The target is a CARD domain-containing protein.

Target sequence: MRESFEKQKRLLHDRYGAFSMEDRRRILCYLRKKNILTYRQMERLKHELLRLESKRVQCELDGNEVQAEAVESKILKKKEQFLKVLAQNKK

Starting minibinder: SRKEVIKNFIEDMKKEIEKAPEKERDKLIEEKFEAFKKLLGKYVAKTKPKLAKEAIEELKKVGIDDPSALFRVIGKYAPGLVPLVWTFLAIIQ

A model of the two together, with the target as the first chain:
């Protein structure tokens, strides 16, 4: 189970990184013009991902690996949601 | 205050990015990221001068595409700035 989760996490991270920051901004710019509700959802996911990233780092610095792992699980779920919308709207 | 300088930088940057033509935004964002790192280094130099050299050297290694690295350096040397780093990153991503 842990090995499968780590492999899934690695695969998702690679897919997420395949969208450059420029590509992500381009897609978000398009959504802002064409689908404001989806744009707002993506902005919310972006803010939540940044908050979770900062929380994970805080947990790591405090030596709380159990909590850091729990936060990383939440990050994975949010990245999957974000990636789904990016893939559906790539042009 | 020293935090207010950083807050004003972020607000000004947001307005500049919003006004910039789309073609120029990627270059502008990279310039603002480097300027932000310098501002963070100045903050550490004034609040924790004995650690400033280490913090500045670690900040030089931080790339725009790795938010965890920036959070780690700031969490280590200036944890009170973490919300401002968060706000900055949300604007450029």
């Amino acid at each position: 189970m842990r090995e499968s989760f780590e492999k899934q996490k690695r695969l998702l991270h690679d897919r997420y990184g395949a969208f450059s920051m420029e590509d992500r901004r381009r897609i978000l710019c398009y959504l802002r013009k064409k689908n404001i509700l989806t744009y707002r959802q993506m902005e919310r996911l972006k803010h939540e991902l940044l908050r979770l990233e900062s929380k994970r780092v805080q947990c790591e610095l405090d030596g709380n690996e159990v909590q850091a792992e729990a936060v990383e699980s939440k990050i994975l779920k949010k990245k999957e949601q974000f990636l789904k919308v990016l893939a559906q709207n790539k042009k | 205050s020293r935090k207010e300088v950083i807050k004003n930088f972020i607000e000004d940057m947001k307005k500049e990015i919003e006004k910039a033509p789309e073609k120029e935004r990627d270059k502008l964002i990279e310039e603002k990221f480097e300027a932000f790192k310098k501002l963070l280094g100045k903050y550490v130099a004034k609040t924790k001068p004995k650690l400033a050299k280490e913090a500045i050297e670690e900040l030089k290694k931080v790339g725009i595409d790795d938010p965890s690295a920036l959070f780690r350096v700031i969490g280590k040397y200036a944890p009170g700035l973490v919300p401002l780093v968060w706000t900055f990153l949300a604007i450029i991503q």

The structures and binding outcomes we discuss are all computed predictions, not measurements.

## I92K

Against the parent, meaning the best design so far, I92K likely loses on binding. In binder helix 5, I92 packs on target M21 and makes a backbone hydrogen bond to target R25. Lysine keeps neither, suggesting that a flexible, charged chain suits this spot poorly.

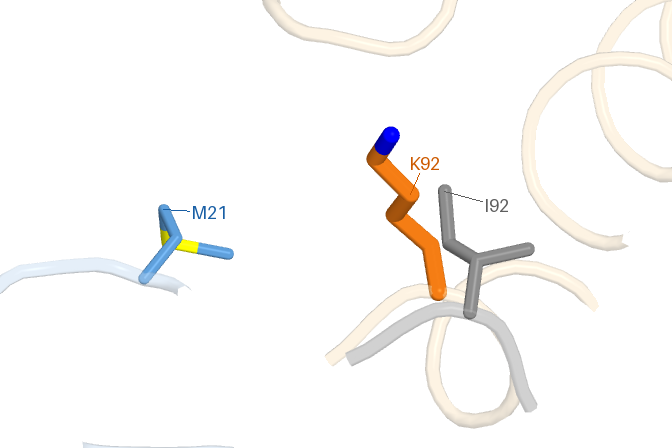
I92K near target M21, with the old side chain gray, the new one orange and target residues blue. Only one of the repeated predictions is pictured each time, with dashes for its possible hydrogen bonds; the description keeps to bonds found in a majority of the models.

## D26W, V82L and L89W

With D26W, V82L and L89W, predicted affinity is roughly preserved. The binder's W26 packs on target M21, E22 and R25, L82 reaches target V57, and W89 spans target M21 and L50. Salt bridges to target R25 and K33 disappear, so gains and losses may cancel. We keep the parent.

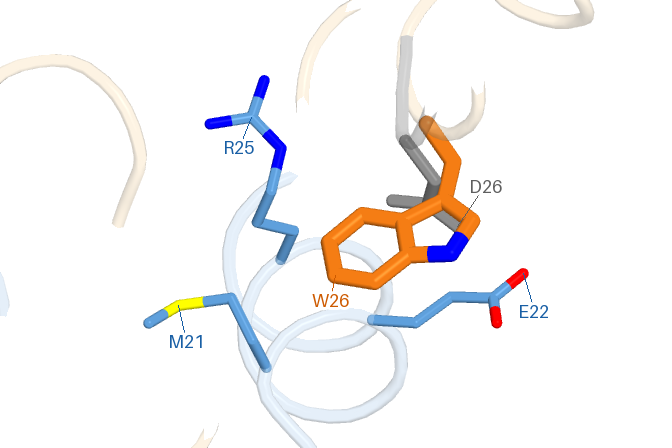
D26W beside target M21, E22 and R25.

## P67V

The P67V form is predicted to grip the target more tightly. Proline in binder helix 4 only grazes target L50, whereas valine packs against both L50 and E53. That fuller packing plausibly explains the gain, and this mutant becomes the parent.

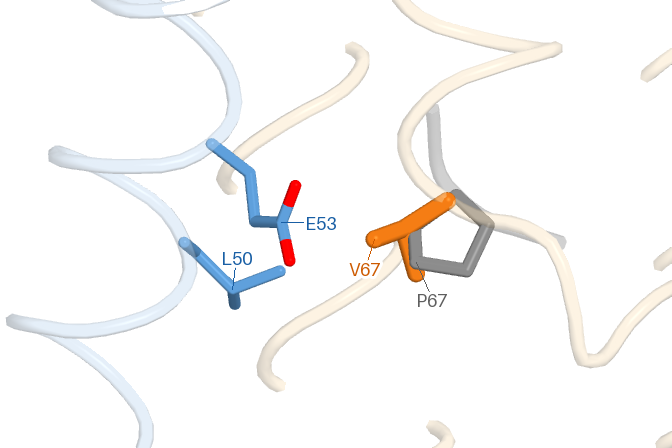
P67V beside target L50 and E53.

## V5E

For V5E, the computed binding verdict is steady. Neither residue at this helix 1 position makes lasting contact with the target, and we leave the mutation behind.

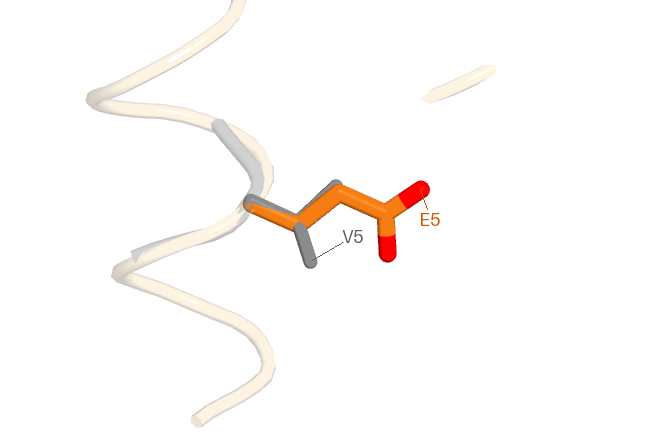
V5E, with no target residue close enough to draw.

## E30K, V82I and L89K

In the E30K, V82I and L89K mutant, predicted recognition of the target is far poorer. The binder's K30 turns a like-charge pairing with target E22 into a salt bridge, and I82 still just brushes target S54. K89, however, brings charge against the hydrophobic target L50. That may be the cost, though we cannot separate the mutations.

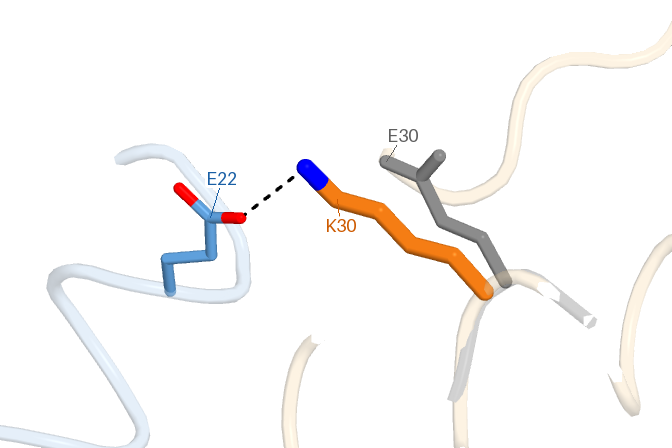
E30K beside target E22.

## F71V

Against the parent, F71V likely loses heavily on binding. The phenylalanine in binder helix 4 lies across target E53, S54 and V57. With valine, no reliable bound arrangement emerges, perhaps because it cannot cover the same surface.

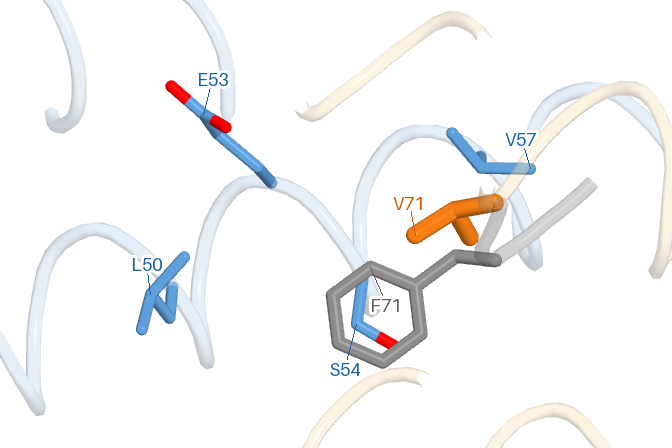
F71V with target L50, E53, S54 and V57.

## Q93H

Where Q93H is made, predicted affinity climbs. The binder's last residue still packs on target M21, and histidine adds a hydrogen bond to target R24. Its ring offers both a packing face and polar nitrogens, which seems to suit these neighbors. We carry H93 forward.

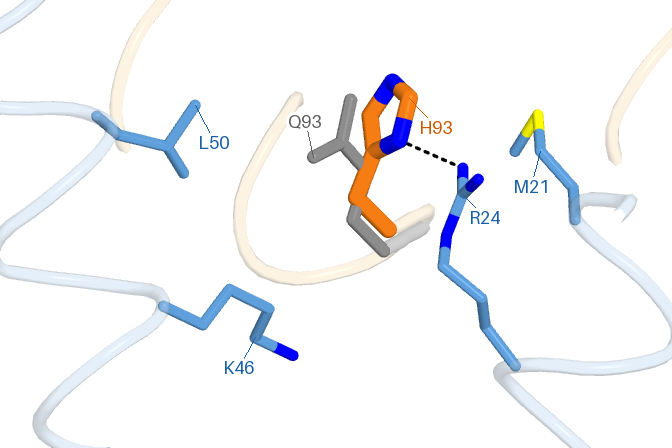
Q93H with target M21, R24, K46 and L50.

## F71N

The F71N form is expected to hold the target less tightly. Asparagine still touches target S54 and V57 but loses E53. A small, polar amide probably replaces only part of the ring's packing, so F71 stays.

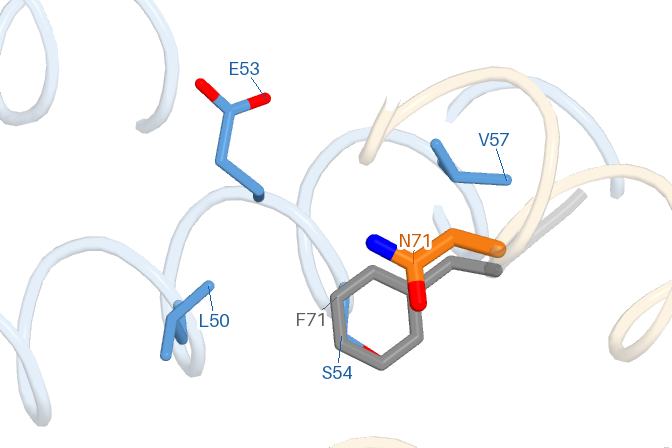
F71N with target L50, E53, S54 and V57.

## F71E

For F71E, the computed binding verdict is much worse. We get no trustworthy placement, and thus no contacts to read. Glutamate would remove the ring and put negative charge near target E53, and both could hurt.

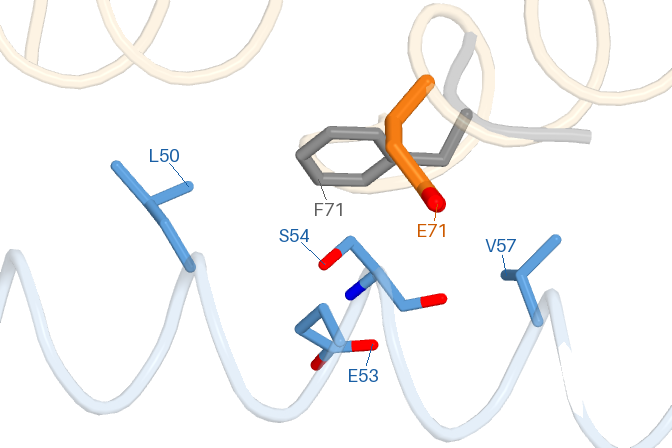
F71E laid onto the parent's pose, with target L50, E53, S54 and V57.

## R25E, G75K and L89R

In the R25E, G75K and L89R mutant, predicted recognition is far poorer, with no dependable docking. In the parent, binder R25 sits near the target's own R25, G75 skims target L61, and L89 packs on target L50. Glutamate should relieve the charge repulsion, so the long, charged newcomers at 75 and 89 are likelier culprits, though neither is tested alone.

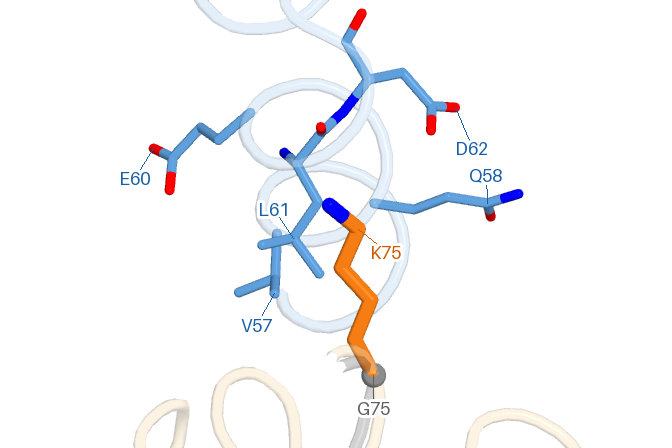
G75K laid onto the parent's pose, with target V57, Q58, E60, L61 and D62.

## K76F

Against the parent, K76F likely loses on binding. Both side chains at this helix 4 position make only glancing contact with target L61, so the contacts do not explain the drop. We keep lysine.

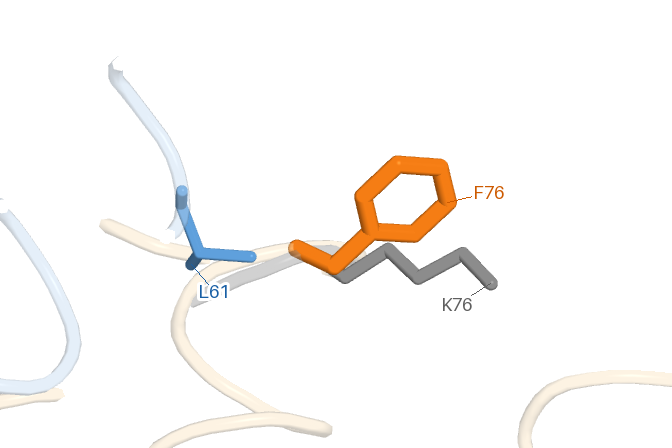
K76F near target L61.

## F71I

Where F71I is made, predicted affinity falls sharply. The binder shifts, and isoleucine packs on target L50 and E53, leaving S54 and V57. Binder R72 gains a salt bridge to target E53, but S68 loses its hydrogen bond to target R56. Hydrophobicity alone appears insufficient here without the ring's shape.

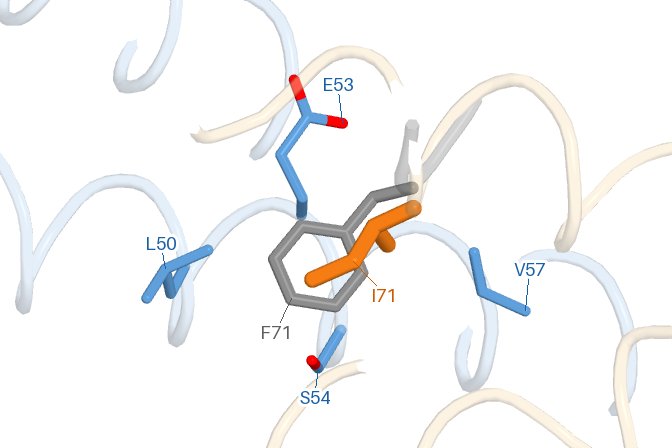
F71I with target L50, E53, S54 and V57, the old binder laid onto the new pose.

## R25Q, G63E and G80S

The form carrying R25Q, G63E and G80S is predicted to grip more tightly. In binder helix 2, neutral glutamine replaces repulsion from target R25 with a hydrogen bond. That is the most visible explanation, but binder E63 and S80, which make no stable target contact, could help indirectly. All three enter the parent.

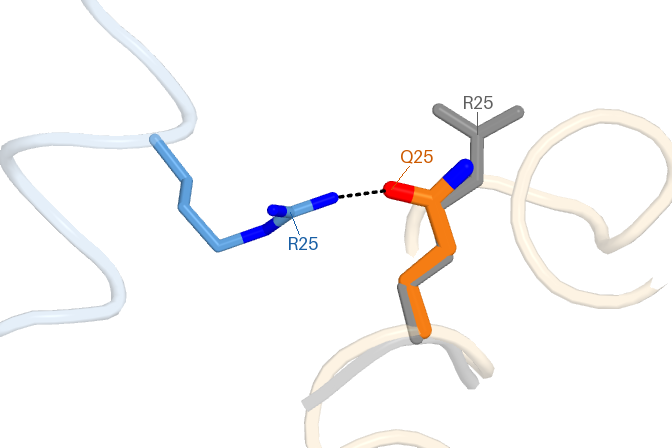
R25Q beside target R25.

## D65T, S68Q and F71L

For D65T, S68Q and F71L together, the computed binding verdict is worse. The binder's T65 makes no lasting contact, Q68 keeps the hydrogen bonds to target E53 and R56 while adding packing, and L71 touches the same residues as phenylalanine. These contacts do not explain the loss. Removing the ring fits our earlier results, but that change is not isolated here.

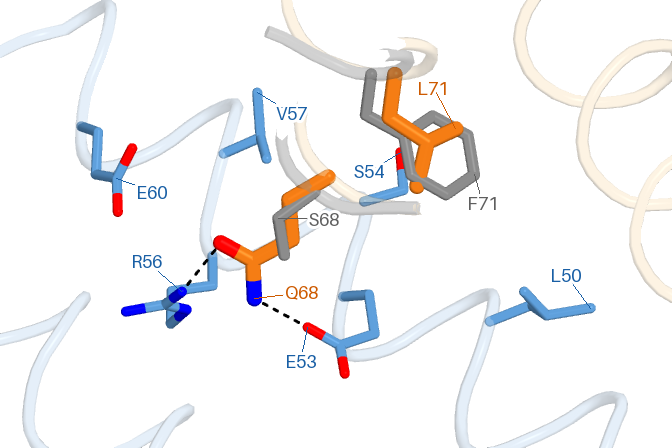
S68Q and F71L with target L50, E53, S54, R56, V57 and E60.

## W86R

In the W86R mutant, predicted recognition improves over the parent. Tryptophan in binder helix 5 packs on target L50 and R51. Arginine gives up L50, keeps R51, and both packs on and hydrogen bonds to target S54. Its long chain and polar tip seem to suit this spot despite the nearby positive charge, and we keep it.

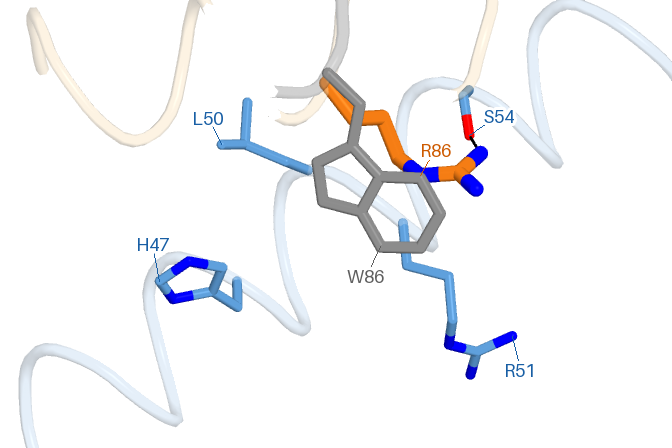
W86R with target H47, L50, R51 and S54.

## V82L

Against the parent, V82L likely ties on binding. Valine hardly reaches target S54, while leucine packs on target Q58. Binder R86 loses its hydrogen bond to S54, however, and binder A90 leaves target H47. The trade looks about even, and the parent stands.

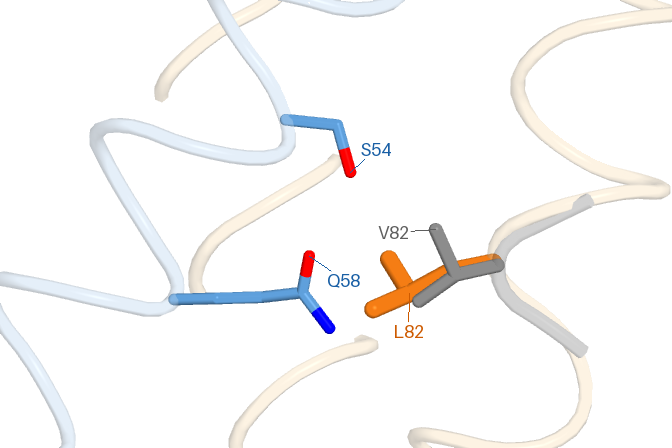
V82L with target S54 and Q58.

## I92W

Where I92W is made, predicted affinity slips. Tryptophan packs on target M21 but, like lysine, loses the backbone hydrogen bond to target R25. Binder H93 also loses M21, suggesting that the bulky ring unsettles the binder's tail. Isoleucine stays.

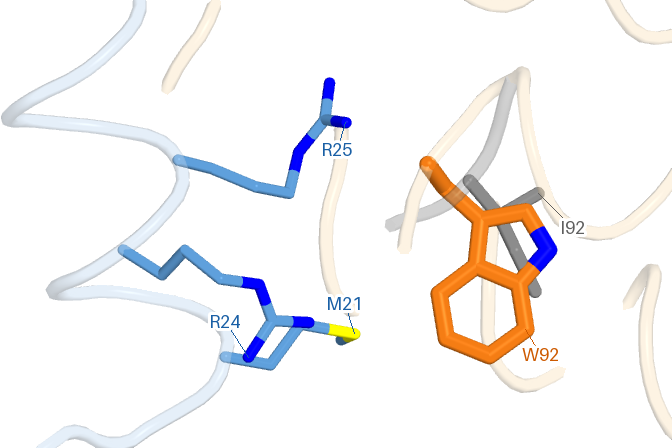
I92W with target M21, R24 and R25.

## The resulting design

Our best design carries R25Q, G63E, P67V, G80S, W86R and Q93H, and is predicted to bind far better than the start.

Final sequence: SRKEVIKNFIEDMKKEIEKAPEKEQDKLIEEKFEAFKKLLGKYVAKTKPKLAKEAIEELKKVEIDDVSALFRVIGKYAPSLVPLVRTFLAIIH

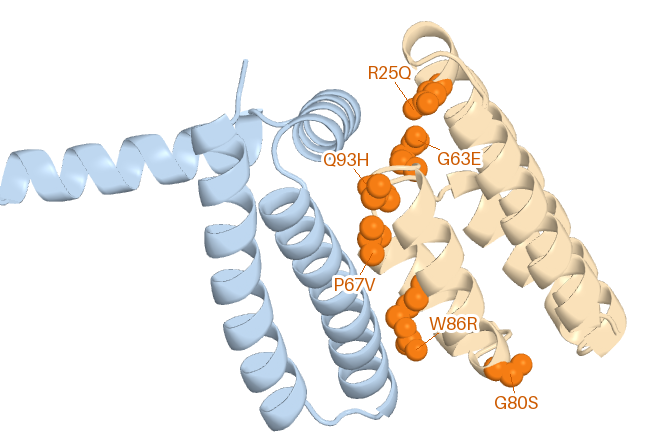
The final complex, with the target pale blue, the binder pale orange and changed side chains as orange spheres.

## What this target wants

Along the target helix bearing L50, E53, S54 and V57, the predictions favor phenylalanine at binder position 71 above every replacement tried. Around it, they favor valine at 67 against target L50, serine at 68 bonding to target E53 and R56, and arginine at 86 reaching target S54. A hydrophobic residue looks safest at 89, since both mutants with positive charge there fare badly, albeit alongside other mutations.

Around target M21, R24 and R25, the predictions favor isoleucine at binder position 92, histidine at 93, and probably a neutral hydrogen-bonding residue at 25. They argue against losing the ring at 71, placing lysine or tryptophan at 92, or putting phenylalanine at 76. Extra packing brings little predicted benefit when it displaces existing polar contacts.